Q: How does a nanobody hold a site where greasy helix side chains lie beside polar loops and charged residues?

A: It has to cover the nonpolar patches while giving any buried polar group a partner. The target here is a MarR family transcriptional regulator from Comamonadaceae. All structures and outcomes are computed, so however believable an effect on binding looks, it remains a prediction.

Q: These are the sequences, each numbered sequentially, with no antibody numbering scheme.

Target: MTNIESIQKLIPITENALKVRDWERSNLPIEQSALALDLFLVIAYNTIKSKPLTLKLLFHTIDFSEAGIRKHLKRLLADGWCSLEGAEHDKRLRLVVAQPKMLNALTNYSEILKDAFGNKAQTV

Starting nanobody: QVQLVETGGGLVQPGGSLRLSCTASGFISDEYALTWYRQAPGKQRELVAVILPKVGITNYTDSVRGRFTISRDNTKNMVYLQMNSLKPEDTAVYYCNVFLNDSWGQGTQVTVSS

Structure prediction before any mutation:
Amino acid sequence: MTNIESIQKLIPITENALKVRDWERSNLPIEQSALALDLFLVIAYNTIKSKPLTLKLLFHTIDFSEAGIRKHLKRLLADGWCSLEGAEHDKRLRLVVAQPKMLNALTNYSEILKDAFGNKAQTV
Amino acid sequence: QVQLVETGGGLVQPGGSLRLSCTASGFISDEYALTWYRQAPGKQRELVAVILPKVGITNYTDSVRGRFTISRDNTKNMVYLQMNSLKPEDTAVYYCNVFLNDSWGQGTQVTVSS
Repeated sequence: MTNIESIQKLIPITENALKVRDWERSNLPIEQSALALDLFLVIAYNTIKSKPLTLKLLFHTIDFSEAGIRKHLKRLLADGWCSLEGAEHDKRLRLVVAQPKMLNALTNYSEILKDAFGNKAQTV
Repeated sequence: QVQLVETGGGLVQPGGSLRLSCTASGFISDEYALTWYRQAPGKQRELVAVILPKVGITNYTDSVRGRFTISRDNTKNMVYLQMNSLKPEDTAVYYCNVFLNDSWGQGTQVTVSS
């Protein structure tokens, strides 16, 4: 493979990355914020693993200021993307749980990422 | 390979009730969210109910909240969807799954018609 051919193969990857960024802005509740994207992913991921995080652990997991996290979390809660729930066996815990709206968005996001960067043999 | 079998569908009148059952071979894990989806003709499959087994939390889309109840019996490796106050717009094929698993069962048809 020549040096030019190797460079030309990287251009489509960057084009796909730009398409993913555009999809994120249009379809995820992130307001063009890296913090909001991390918050979305962390809340959704921990929900699908059946281990939703407490607020305290959420603040420790996301590498941004607590004030910034609270701002975006308040918006996500108000808009129905996630909720604060008590565990069945310990209602004193306040867990941040993705609502179906957020989980549907994660499903669509995962498909977009798979299409942009996934191995095509996995799709056949 | 997880094999999913949905049962309990049928024809009911508006206001009626059905209980759907889901059996999943090959998994007993409470590690992942368990789900019910539905797909009406010509529409995309939509997530309607979720249960988080480790913490016992359930969540629903707005259109079914208060009418549908998802539950799990770990001893029988079964997931249920109790559907009350059924409406014509609930007509769909219903599927159970582990979240983000892309292998689907045949589903069970629910038809709500006067």

Each candidate is compared with the parent sequence, the best design so far. What does P53A + I57M do in CDR2?

A: It is inferior by the score. Binder Ile57 packs against Glu85 and Val97 on the target's strands, whereas methionine only brushes that area. Ala53 loses proline's light touch on target Ser50. Looser packing may be responsible, but the two replacements cannot be separated.

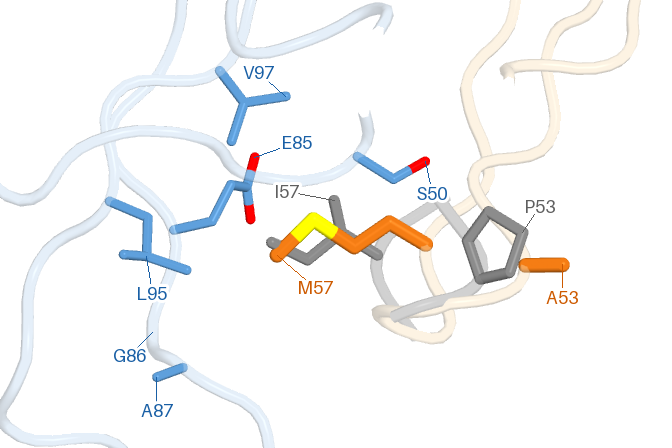
P53A + I57M near target Ser50, Glu85 and Val97, with old side chains gray, new ones orange and target residues blue. The close-ups each come from a single predicted structure, whose polar contacts are dashed; the text follows the consensus of the predictions, so the two can differ.

Q: And Y32I + L52Y?

A: The score rates it far inferior. In the parent, CDR1's Tyr32 lies against target Lys49, and CDR2's Leu52 against target Thr47, Ser50 and Pro52. With both replaced, no reliable binding arrangement emerges.

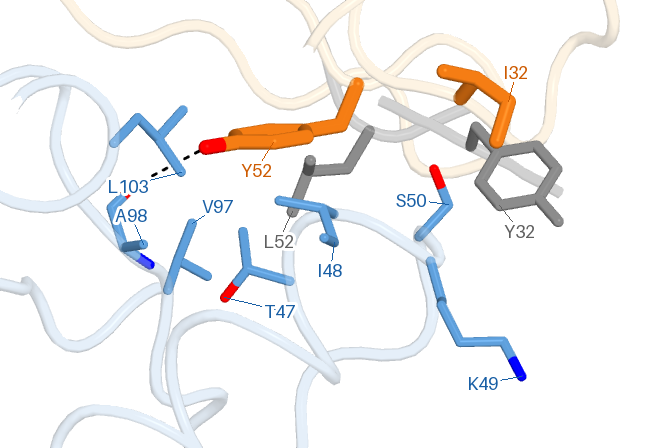
Y32I + L52Y near target Thr47, Lys49 and Ser50.

Q: What about K54R in CDR2?

A: The two are about level by the score, and Lys54 stays. Either side chain rests on target Ser50 and Lys51, placing a positive charge near that lysine, so the local chemistry hardly changes.

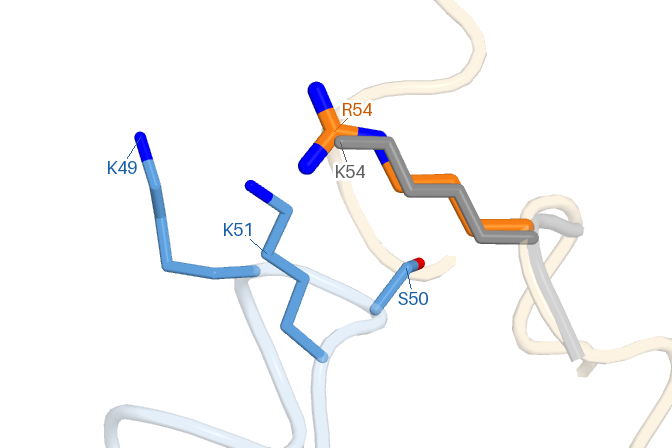
K54R beside target Ser50 and Lys51.

Q: How does N59H fare?

A: By the score it is inferior. CDR2's Asn59 hydrogen-bonds to target Gln99 and packs on Pro100. Histidine keeps both and adds a hydrogen bond to target Glu85, so the contacts do not explain the decline.

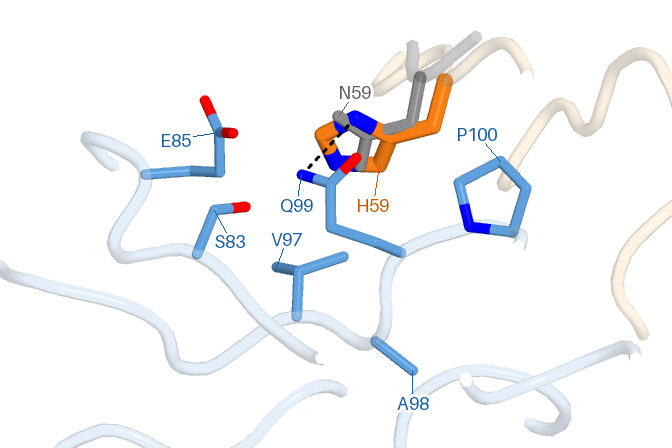
N59H beside target Glu85, Gln99 and Pro100.

Q: And N101D in CDR3?

A: This candidate is superior by the score and becomes the parent sequence. Neither residue touches the target steadily. Binder Ile57 gains contact with target Gly86, but any link to the new negative charge is unclear.

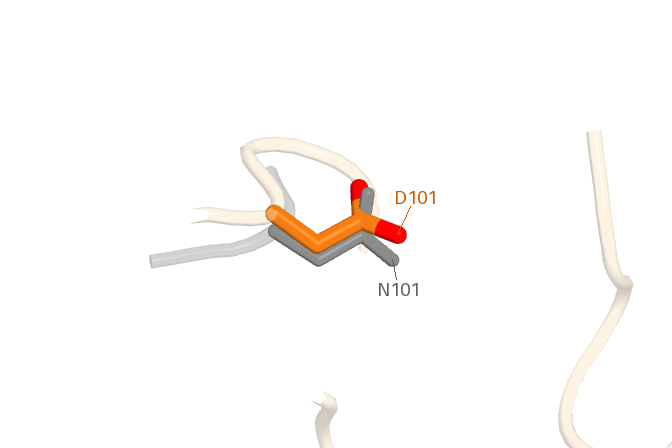
N101D, with no target residue close enough to draw.

Q: What comes of Y32Q + L52S?

A: A far inferior score. The binder trades the ring on target Lys49 and the leucine on target Pro52 for smaller, polar groups, and the complex cannot be placed with confidence. Lost nonpolar surface is a plausible cause.

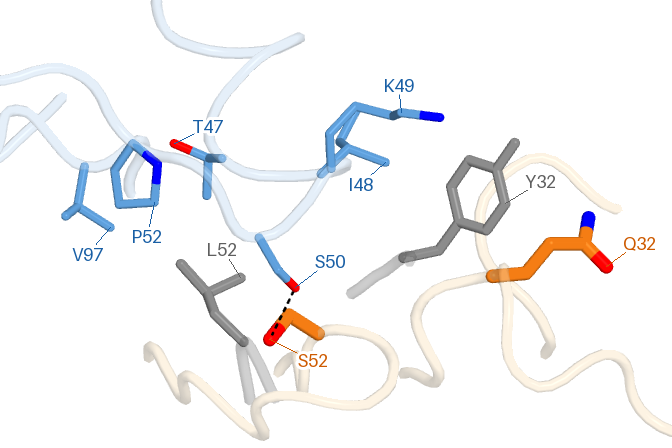
Y32Q + L52S near target Thr47, Lys49, Ser50 and Pro52.

Q: A33M + I57H?

A: It ranks far inferior by the score. In the parent, CDR1's Ala33 makes a backbone hydrogen bond with target Ile48, and Ile57 covers target Glu85 to Ala87 and Val97. Bulkier residues might crowd either spot, but the prediction yields no dependable pose to inspect.

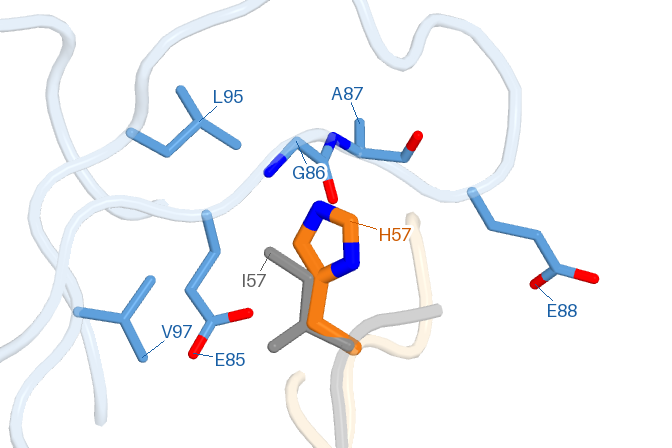
I57H overlaid on the parent's pose, near target Glu85 and Val97.

Q: What happens with L52F + V55L in CDR2?

A: The score makes it far inferior. Of leucine's three target partners, Phe52 keeps only Thr47. Leu55 still touches target Pro52 but lacks valine's contact with Leu95 and backbone hydrogen bond with Glu88. Binder Ala33 loses its backbone bond too, suggesting that the larger residues unseat the loops.

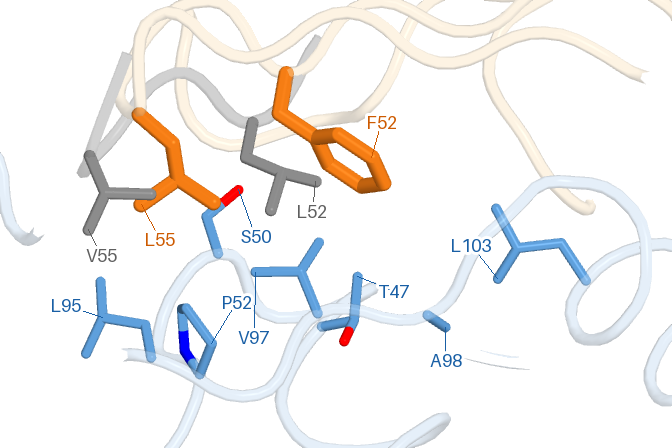
L52F + V55L near target Thr47, Ser50, Pro52 and Leu95.

Q: And L52R alone?

A: Far inferior by the score. Leucine's packing on target Thr47, Ser50 and Pro52 gives way to no credible pose. This isolates binder position 52: together with the tyrosine, serine and phenylalanine candidates, it suggests a need for leucine's particular size and nonpolar shape.

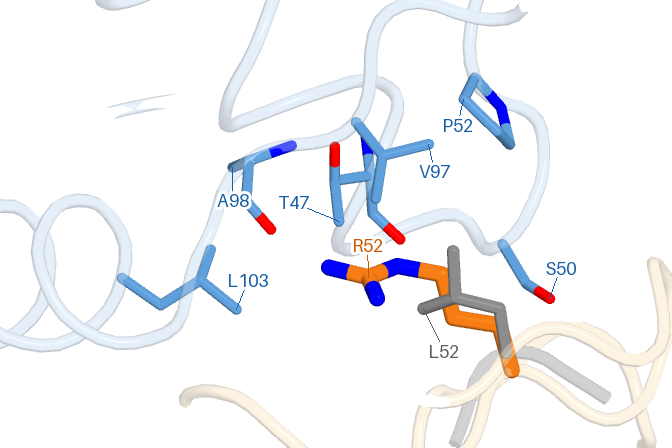
L52R overlaid on the parent's pose, near target Thr47, Ser50 and Pro52.

Q: How about F99M + L100H in CDR3?

A: The pair scores as superior, and both enter the parent sequence. Met99 packs against target Ile48 and Leu103 as phenylalanine does, and flexible methionine suits such a greasy helical patch. His100 gives up leucine's contact with target Ile48, which binder Tyr32 now touches. Either replacement could account for the gain.

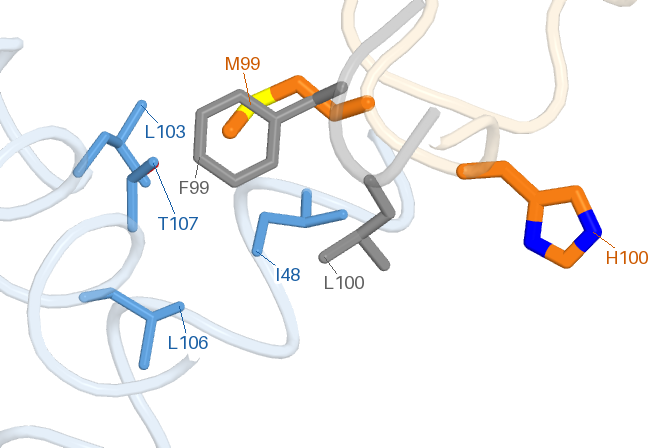
F99M + L100H near target Ile48 and Leu103.

Q: What does G56K do in CDR2?

A: It proves inferior by the score. Glycine only grazes target Glu88, while lysine forms a salt bridge with it. However, binder Val55 loses its backbone bond to Glu88 and its packing on target Leu95. Glycine may permit a loop shape worth more than an added charge pair.

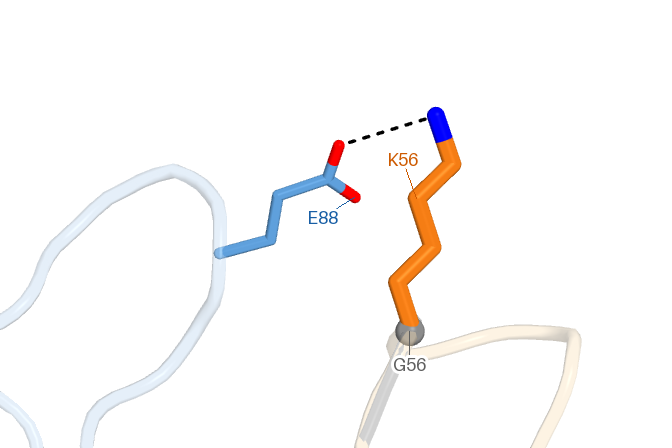
G56K beside target Glu88.

Q: And G56S + I57L?

A: That candidate is far inferior by the score. Ser56 hydrogen-bonds to target Glu88, but binder Val55 loses the same two contacts as with lysine. Leu57 also keeps target Glu85 while missing Val97, so both replacements may contribute.

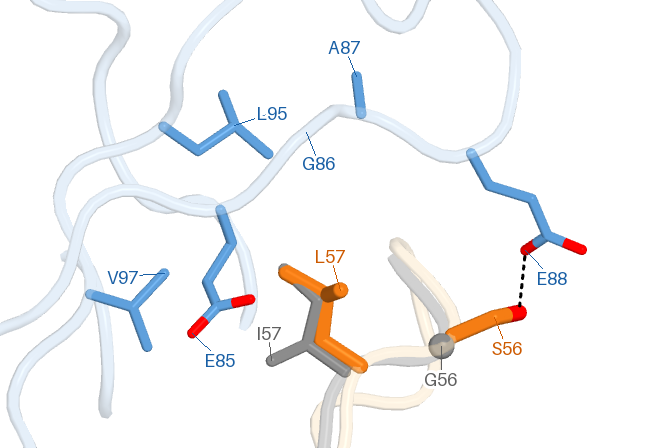
G56S + I57L near target Glu85, Glu88, Leu95 and Val97.

Q: What of E31R + Y32E in CDR1?

A: Its score is far inferior. Binder position 31 stays peripheral. Glu32 makes a salt bridge with target Lys49 in place of tyrosine's packing on Ile48 and Lys49, and binder Met99 loses target Leu103. An exposed charge pair may be a poor substitute for the ring, though Arg31 is not ruled out.

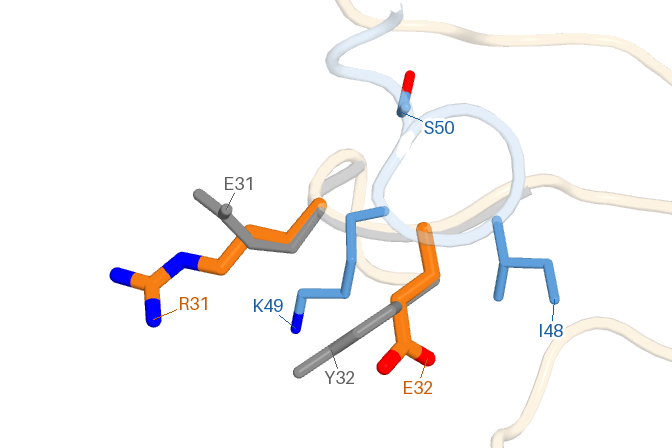
E31R + Y32E near target Ile48, Lys49 and Ser50.

Q: And E31D + D102V?

A: Superior by the score, so both are carried forward. Asp31, like glutamate, only skims target residues 48 to 50. In CDR3, Asp102 grazes target Lys114, and valine grazes Thr107 instead. Framework Tyr37 gains packing and a hydrogen bond with target Thr107, and framework Leu47 reaches target Asn104, while binder Arg65 loses its bond to target Gln99. Closer framework seating may help, although the Tyr37 bond also appears in inferior candidates.

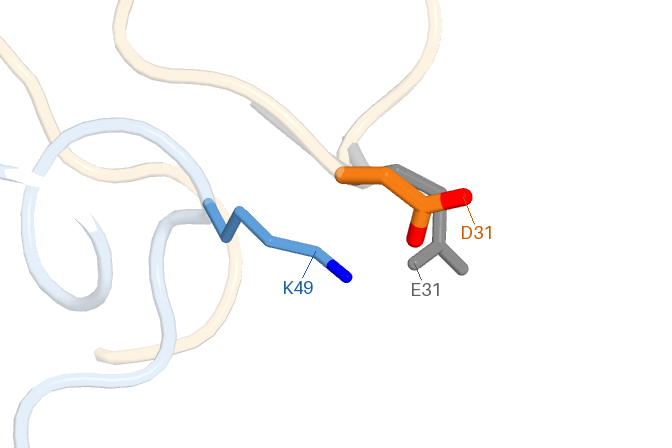
E31D beside target Lys49.

Q: What about V55T + M99F?

A: By the score, it falls far inferior. Phe99 touches the same target residues as methionine, Ile48 and Leu103. Thr55 has valine's shape but is polar, barely reaches target Pro52 and lacks the backbone bond with Glu88. That points toward position 55 without proving it.

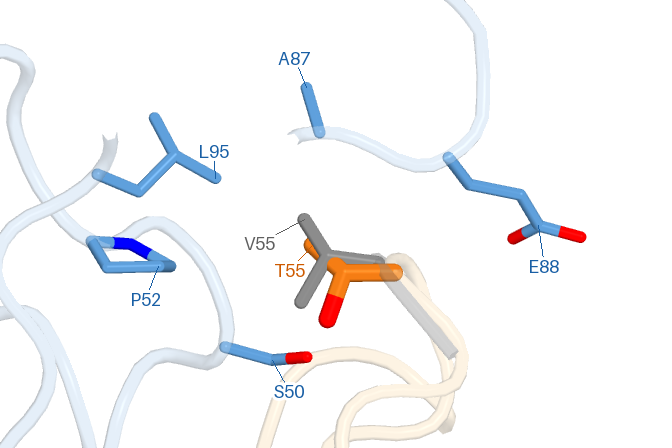
V55T near target Ser50, Pro52 and Glu88.

Q: And L52F + G56R?

A: The result is far inferior by the score. Bulk replaces both the leucine on target Thr47, Ser50 and Pro52 and the glycine beside target Glu88, and no trustworthy pose is found. This agrees with earlier candidates at both positions.

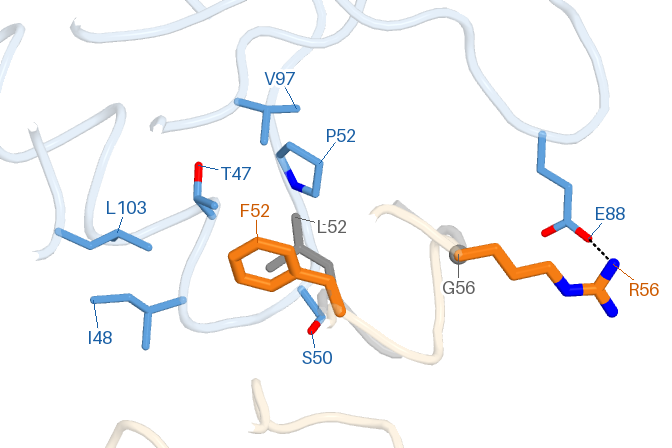
L52F + G56R near target Thr47, Pro52 and Glu88.

Q: Which design is best overall?

A: The one carrying E31D + F99M + L100H + N101D + D102V. It is far superior to the start by the score, and its predicted interface is confident.

Final nanobody: QVQLVETGGGLVQPGGSLRLSCTASGFISDDYALTWYRQAPGKQRELVAVILPKVGITNYTDSVRGRFTISRDNTKNMVYLQMNSLKPEDTAVYYCNVMHDVSWGQGTQVTVSS

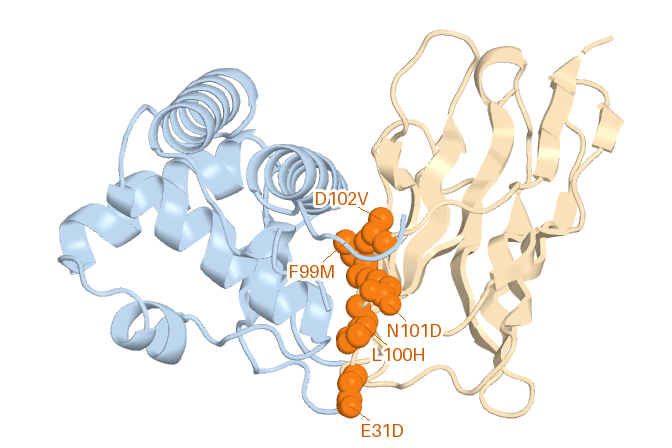
The final complex, target pale blue and binder pale orange, with side chains that differ from the start as orange spheres.

Q: What does this target want from a binder?

A: The predictions favor a compact, largely nonpolar CDR2: Leu52 against target Thr47, Ser50 and Pro52, Val55 bonded through its backbone to target Glu88, Gly56 beside it, and Ile57 on target Glu85 and Val97. Binder position 59 prefers asparagine to histidine beside target Gln99, while 54 accepts lysine or arginine.

In CDR1 they favor keeping Tyr32 and a small Ala33 near target Ile48 and Lys49, though those positions change only in pairs. Binder position 99 offers a nonpolar side chain, methionine in the best design, to target Ile48 and Leu103. Framework Tyr37, Leu47 and Trp104 cover the target helix from Pro100 to Glu111.

The retained replacements lie in CDR3 and at the rim, leaving CDR2 intact. The predictions disfavor reshaping binder position 52, or gaining a salt bridge or side-chain hydrogen bond at the expense of close packing and backbone pairing.